Engineer: The target is an RGS domain-containing protein, or possibly one domain of it: MLYLFSPNEWNFVFDKVITDADGRAQFTKFLQSEYSEENILFWWAVQELRLSDSREQFERTVREMFETFIASDSPLAINIDHDTRMDIVERVDTKDPSTYPENIFDRAQAHVYRLMEKDCFSRFVHTQAYKDLAKRLNLPQTFNLNGRLTPR

The starting design is a 90-residue minibinder: GKLLELKRATKALTFDVNVFHSLRIAEYDEEFAEEIQELIEETKELVDEVKELAKKNPELKEDYEKALVTYEKYKKEFKEWREIFKKMLQ

The two are predicted to dock like this:
Amino acid sequence: MLYLFSPNEWNFVFDKVITDADGRAQFTKFLQSEYSEENILFWWAVQELRLSDSREQFERTVREMFETFIASDSPLAINIDHDTRMDIVERVDTKDPSTYPENIFDRAQAHVYRLMEKDCFSRFVHTQAYKDLAKRLNLPQTFNLNGRLTPR
Amino acid sequence: GKLLELKRATKALTFDVNVFHSLRIAEYDEEFAEEIQELIEETKELVDEVKELAKKNPELKEDYEKALVTYEKYKKEFKEWREIFKKMLQ
Repeated sequence: MLYLFSPNEWNFVFDKVITDADGRAQFTKFLQSEYSEENILFWWAVQELRLSDSREQFERTVREMFETFIASDSPLAINIDHDTRMDIVERVDTKDPSTYPENIFDRAQAHVYRLMEKDCFSRFVHTQAYKDLAKRLNLPQTFNLNGRLTPR
Repeated sequence: GKLLELKRATKALTFDVNVFHSLRIAEYDEEFAEEIQELIEETKELVDEVKELAKKNPELKEDYEKALVTYEKYKKEFKEWREIFKKMLQ
């Protein structure tokens, strides 16, 4: 077994917030105020895609997610690099949906996760919404300048 | 300006309709549905205002038409999903 990394305290806090239903709702409202709410909606959609009940449902959901988040004319198009976008485009443009890989959105999901974690979440933790949430979830309410958690 | 306000409203509408359909399929929320309806009505006012601006300013026409297509698409989708959900709750 290979340990590729130790749990990041910052990453742990972020994961707790976005996996909690209330935490995700409050973080979503914050992202809406910064006009980047497509990132959390896409991230969650990929989580749900992994739980698809059937290959048929998976295939339909991939096409819906493509039109909503990948197509450049969508109001919810996510900001990803050209190579990541073109890889998805090439895989969806095939005529046989049975070839859609299960990990089709994983690279894009990792990208939007990093955007949210590194940028928006660092501002969210200073809001009253986060402070109230942190009390309920027993999470740190203060952080040092290096992003390390301050034990409380 | 009004075109930027319209773009923001259509993005908010797109987001809310996707949440209504995708993340809340199992639970119909009438208050959320009413909020979406209000957003549709408010966005209609912006559509009408930007339509008049686009007549006077041809450089706005392409962006106006894209926003209009998005607005009509999600207004229609919301109406259809709301009717489906109401039937499921009967």

Where do they meet?

Analyst: The target's site combines helical residues Thr28, Gln32, Ser36, Glu37, Glu38, Leu41, Glu64 and Thr68 with loop residues Tyr35, Asp73, Ser74, Pro75 and Leu76. The binder faces it with Arg8, Lys11, Thr14 and Phe15 on helix 1 and Thr70 on helix 3. Every structure and binding outcome here is a computational prediction, not a measurement.

Engineer: The starting design is our baseline. The first trial puts isoleucine in place of Phe15, which rests against target Thr28, Glu37, Leu41 and Leu76, and phenylalanine in place of Asn18, which grazes target Leu41, Thr68 and Leu76. Could these mutations boost affinity?

Analyst: No, they likely reduce it, and no reliable bound pose emerges. Isoleucine may cover the patch less well than a ring, or phenylalanine may crowd position 18.

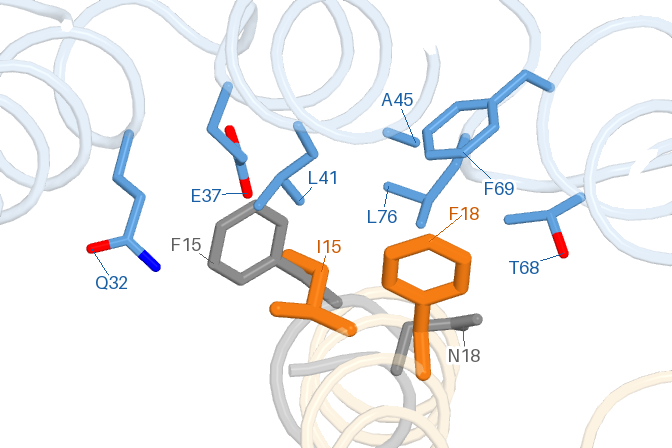
Isoleucine in place of Phe15 and phenylalanine in place of Asn18, with old side chains gray, new ones orange and target residues, including Glu37, Leu41 and Leu76, blue. Here and below, any dashes link polar atoms that lie close in one sampled model; the description keeps to bonds found in a majority of the models.

Engineer: Binder Thr14 touches target Pro75 and Leu76, and binder Thr70 touches the same proline. With arginine in place of Thr14 and aspartate in place of Thr70, should we expect improvement?

Analyst: No, expect a decline. The binder's placement becomes uncertain, perhaps because both mutations press charges against a nonpolar part of the loop.

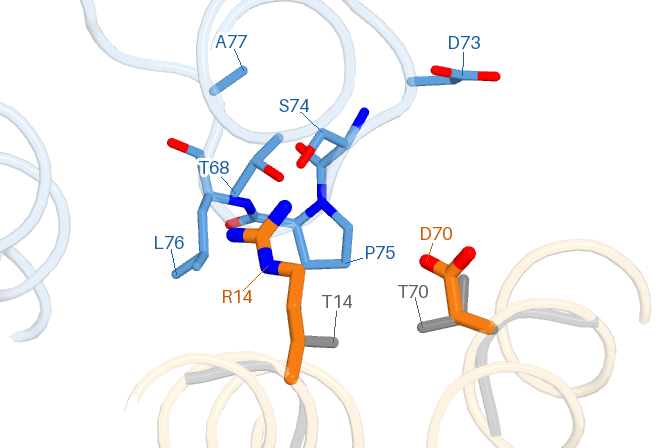
Arginine in place of Thr14 and aspartate in place of Thr70, overlaid on the baseline pose near target Asp73, Pro75 and Leu76.

Engineer: Is the binder improved by valine in place of Arg8, which lies against target Tyr35, and histidine in place of the lightly engaged Asn18?

Analyst: It appears not; predicted binding worsens, with no clear docking arrangement. Valine may be too short to reach the tyrosine, or histidine may fit poorly at 18.

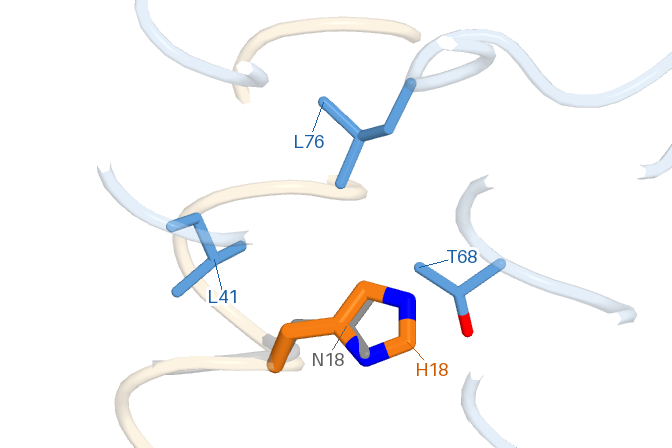
Histidine in place of Asn18, overlaid on the baseline pose near target Leu41, Thr68 and Leu76.

Engineer: Binder Lys11 hydrogen-bonds to the target's Tyr35 backbone, forms a salt bridge with its Glu38 and lies along its Pro75 and Leu76. Binder Val19 only brushes target Leu41. Explain briefly how arginine in place of Lys11 and isoleucine in place of Val19 change binding.

Analyst: They erode predicted binding and leave the pose unresolved. Arginine keeps the charge, but its broad tip may not suit lysine's hydrogen-bonding geometry. The extra bulk at 19 could also contribute.

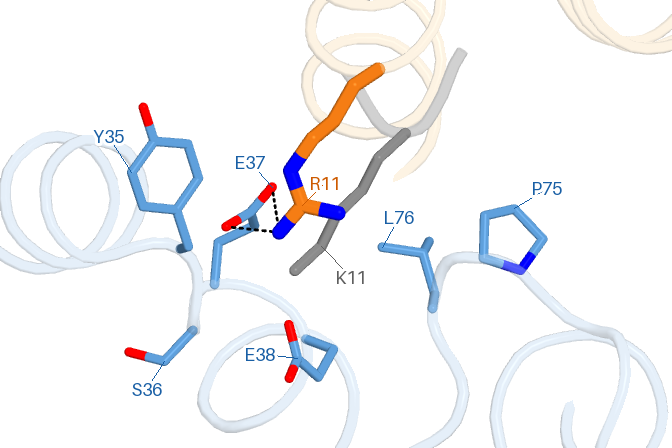
Arginine in place of Lys11, beside target Tyr35, Glu38, Pro75 and Leu76.

Engineer: Tell me if tyrosine in place of Thr70, whose only partner is target Pro75, compromises binding.

Analyst: It doesn't; it greatly strengthens predicted binding. Tyr70 spreads across target Asp73, Ser74 and Pro75, and binder Lys66 gains a salt bridge with that aspartate. Aromatic rings stack well against proline, and the broader cover probably anchors helix 3 on the loop. This becomes the baseline.

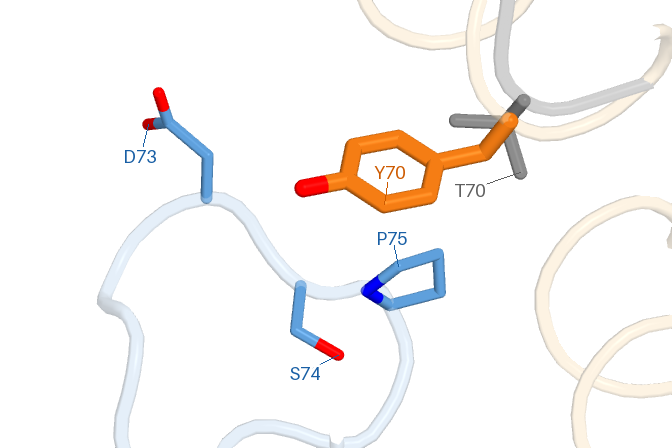
Tyrosine in place of Thr70, beside target Asp73, Ser74 and Pro75.

Engineer: Could tyrosine in place of both Lys11, the partner of target Glu38, and Phe15, which covers target Leu41 and its surroundings, boost affinity?

Analyst: No, it likely reduces it sharply, and the binder has no dependable placement. Tyrosine cannot supply lysine's charge, and the added hydroxyl at 15 may be costly to bury.

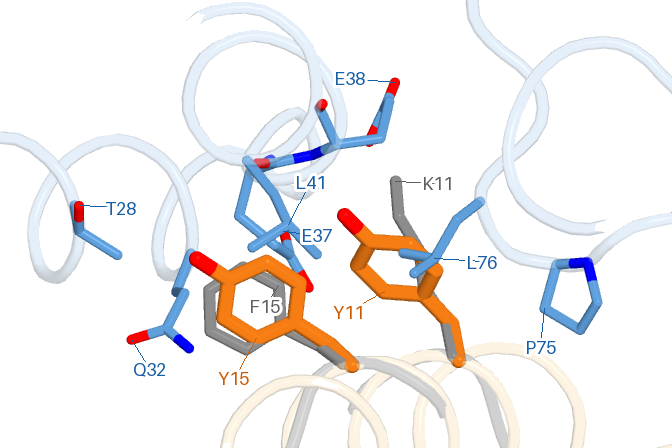
Tyrosine in place of Lys11 and Phe15, overlaid on the baseline pose near target Thr28, Glu38, Leu41 and Leu76.

Engineer: On helix 3, Lys66 pairs with target Asp73, while Tyr74 skims target Thr68. If we introduce histidine in place of Lys66 and phenylalanine in place of Tyr74, should the binder improve?

Analyst: No, expect a steep decline, with no trustworthy pose. Histidine is shorter and mostly neutral, so it probably forfeits the salt bridge, though the missing hydroxyl at 74 may matter too.

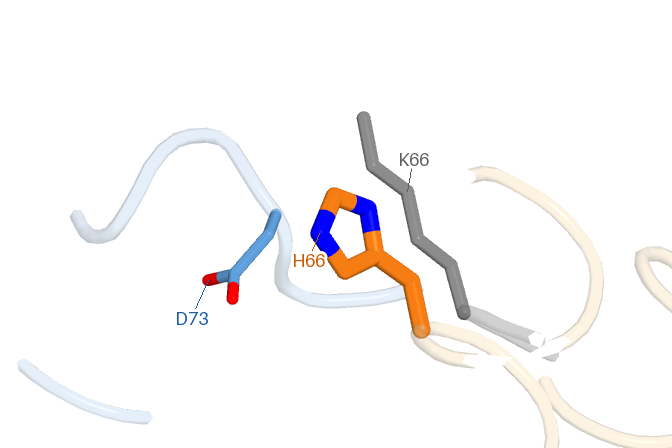
Histidine in place of Lys66, beside target Asp73.

Engineer: Is the binder improved by glycine in place of Arg8 and serine in place of Phe15? The old side chains meet target Tyr35 and the patch around target Leu41, respectively.

Analyst: It appears not; modelled binding worsens and the pose shifts. Gly8 has no stable partner, while Ser15 hydrogen-bonds to target Gln32 and Glu37. Binder Asp16 also bonds to that glutamine, and binder Asn18 and Val19 settle against target Leu76 and Thr28, respectively. However, Lys11 loses its hold on the target's Tyr35 backbone and Leu76, and Lys66 loses its salt bridge. The new contacts apparently do not repay those losses.

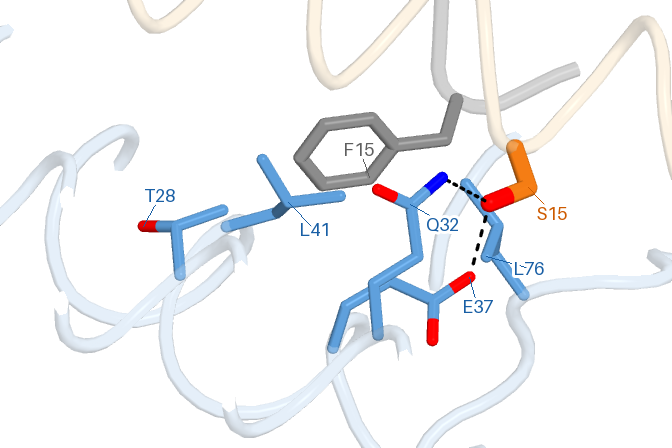
Serine in place of Phe15, beside target Thr28, Gln32 and Glu37.

Engineer: Explain how histidine in place of Phe15 alone, against target Thr28, Glu37, Leu41 and Leu76, changes binding.

Analyst: It erodes predicted binding severely, and no convincing complex forms. A ring alone seems insufficient: histidine is smaller and more polar, probably a poor match for the two leucines.

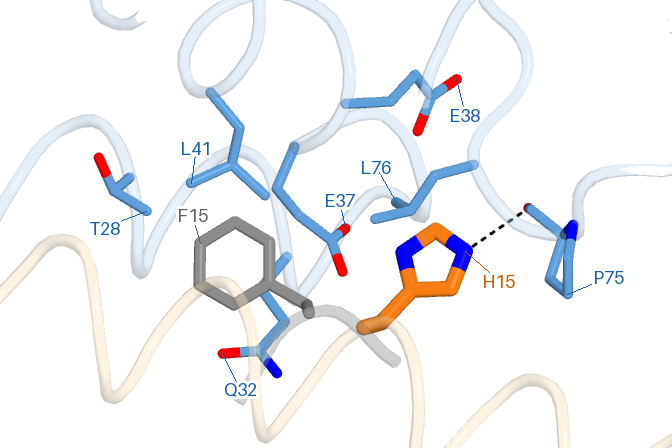
Histidine in place of Phe15, beside target Thr28, Glu37, Leu41 and Leu76.

Engineer: Tell me if glutamate in place of Phe15, on that same patch, compromises binding.

Analyst: Yes, predicted binding is badly compromised, and the pose is indeterminate. A carboxylate would likely shed water beside the leucines while being repelled by target Glu37.

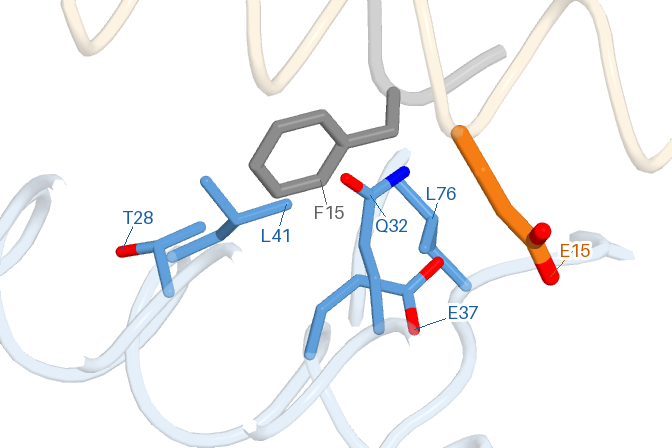
Glutamate in place of Phe15, beside target Glu37, Leu41 and Leu76.

Engineer: Could affinity rise with methionine in place of Phe15 on that patch, plus phenylalanine in place of Asp16, which just reaches target Gln32?

Analyst: No, it likely falls a long way, without a settled pose. Methionine is nonpolar but flexible, and may not reproduce the flat ring's fit. The bulky residue at 16 could equally be responsible.

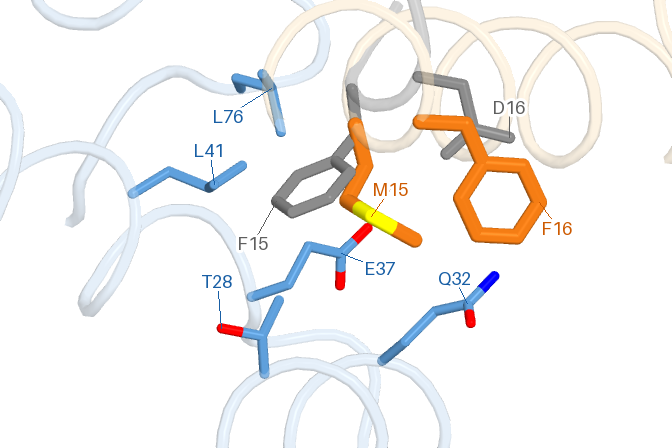
Methionine in place of Phe15 and phenylalanine in place of Asp16, beside target Thr28, Gln32 and Leu41.

Engineer: Binder Lys11 bridges to target Glu38, and binder Tyr70 covers target Asp73 through Pro75. With valine in place of Lys11 and glutamate in place of Tyr70, should we expect improvement?

Analyst: No, expect a large decline. The binder cannot be placed with confidence. Valine lacks lysine's reach and charge, and glutamate probably trades ring packing for repulsion from target Asp73.

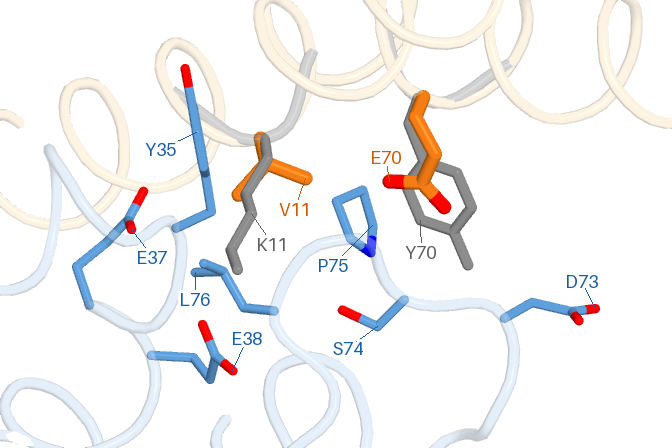
Valine in place of Lys11 and glutamate in place of Tyr70, overlaid on the baseline pose near target Glu38, Asp73 and Pro75.

Engineer: Is the binder improved by methionine in place of Asn18, which has only glancing contact with target Leu41, Thr68 and Leu76?

Analyst: It appears not; computed binding worsens greatly. Met18 does lean on target Thr68, so the contacts don't explain the drop. A long side chain may be awkward in this space.

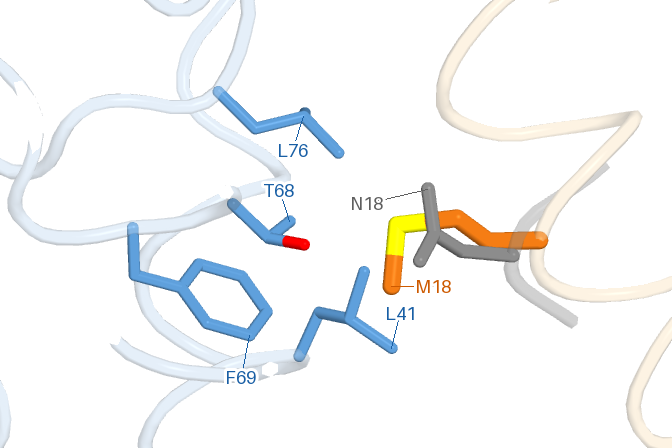
Methionine in place of Asn18, beside target Leu41, Thr68, Phe69 and Leu76.

Engineer: Explain how binding changes with proline in place of Arg8, which contacts target Tyr35, and arginine in place of Lys66, which pairs with target Asp73.

Analyst: The pair is predicted to erode it heavily, leaving no credible pose. Proline lacks a backbone amide hydrogen and may distort helix 1, while arginine may pair differently with the aspartate.

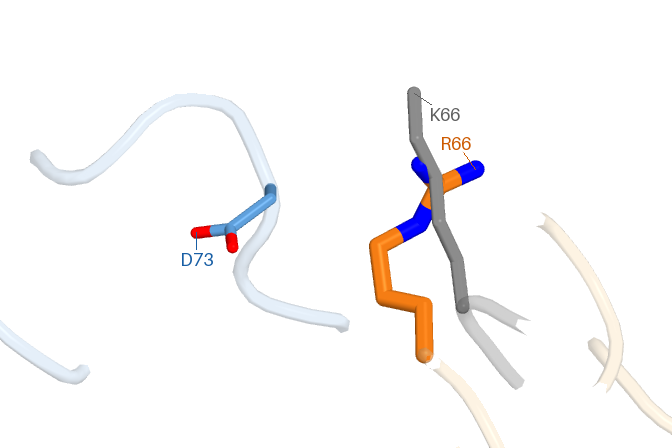
Arginine in place of Lys66, beside target Asp73.

Engineer: Tell me if valine in place of Asn18, at the edge of target Leu41, Thr68 and Leu76, compromises binding.

Analyst: It doesn't; it strengthens predicted binding. Val18 nestles against target Leu41. A compact nonpolar side chain seems to suit this spot, consistent with the poorer results for methionine and for the pairs containing phenylalanine or histidine here. Val18 joins Tyr70 in the baseline.

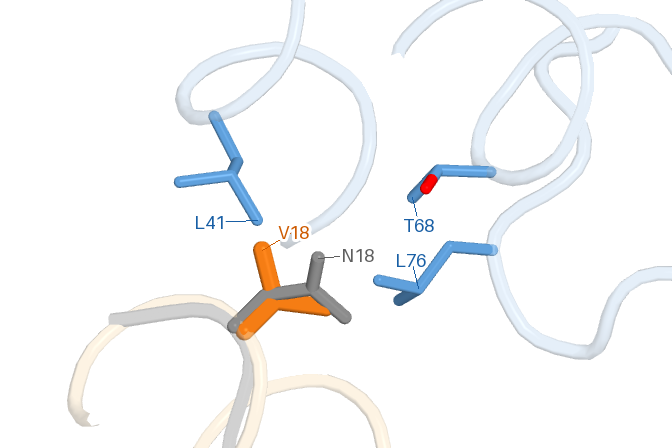
Valine in place of Asn18, beside target Leu41, Thr68 and Leu76.

Engineer: On helix 1, Thr10 grazes target Pro75; on helix 3, Val69 has no lasting target contact. Could valine in place of Thr10 and lysine in place of Val69 boost affinity?

Analyst: Yes, they likely boost it. Val10 sits against target Pro75, and Lys69 forms a salt bridge with target Asp73 as Lys66 loses its own. Binder Tyr70 also gains a hydrogen bond to that aspartate. Swapping a hydroxyl for a methyl plausibly suits the proline, but either mutation could drive the gain. Both enter the baseline.

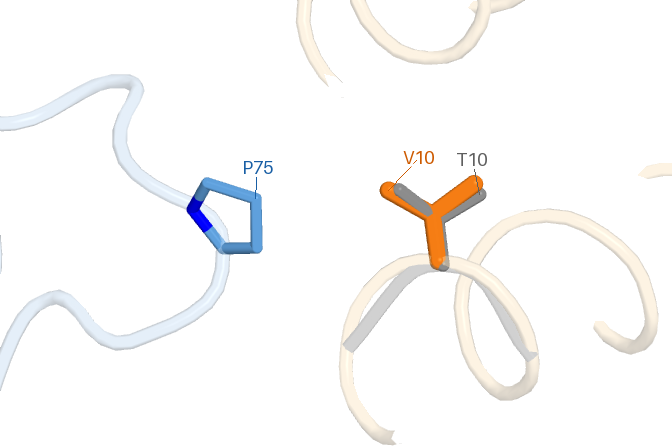
Valine in place of Thr10, beside target Pro75.

Engineer: Binder Thr14 rests on target Pro75 and Leu76, while His21, further along helix 1, has no consistent target partner. With alanine in place of Thr14 and lysine in place of His21, should we expect improvement?

Analyst: Yes, improvement is expected. Ala14 keeps both loop contacts and Lys21 forms a salt bridge with target Glu64, although binder Phe15 loses touch with target Leu76. The added charge pair may help, as may alanine's small size and preference for helices; this trial cannot separate them. Both are kept.

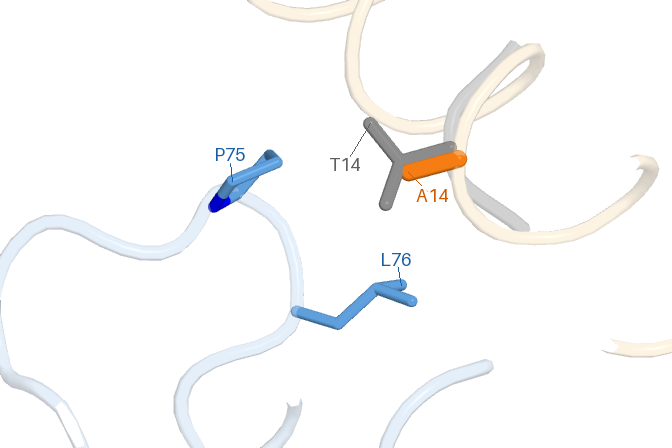
Alanine in place of Thr14, beside target Pro75 and Leu76.

Engineer: Which design ranks best overall?

Analyst: The one carrying Val10, Ala14, Val18, Lys21, Lys69 and Tyr70. It has a confidently modelled interface and is predicted to bind far better than the start: GKLLELKRAVKALAFDVVVFKSLRIAEYDEEFAEEIQELIEETKELVDEVKELAKKNPELKEDYEKALKYYEKYKKEFKEWREIFKKMLQ

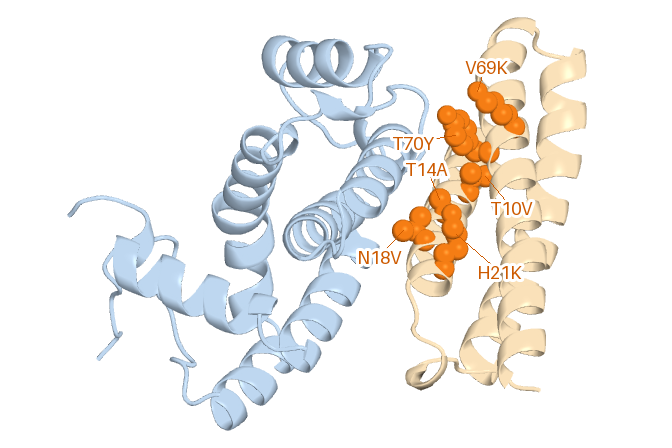
The whole final complex, with the target pale blue, the binder pale orange and side chains that differ from the start as orange spheres.

Engineer: What does this target want from a binder?

Analyst: The predictions favor nonpolar cover around target Pro75 and Leu76, with tyrosine at binder position 70 and small residues at 10 and 14. Against target Leu41, they favor phenylalanine at 15 and compact valine at 18. Support is most direct for 15, 18 and 70, each changed on its own.

Around that core, they favor binder Arg8 against target Tyr35, and lysines at 11 and 21 for target Glu38 and Glu64. A lysine near target Asp73 may help, though that salt bridge is not among the final design's contacts.

They disfavor polar replacements for binder Phe15 and long or bulky residues at 18. Less certainly, since the evidence comes from paired mutations, they argue against replacing Arg8 or Lys11, placing arginine at 14, or putting an acidic residue at 70.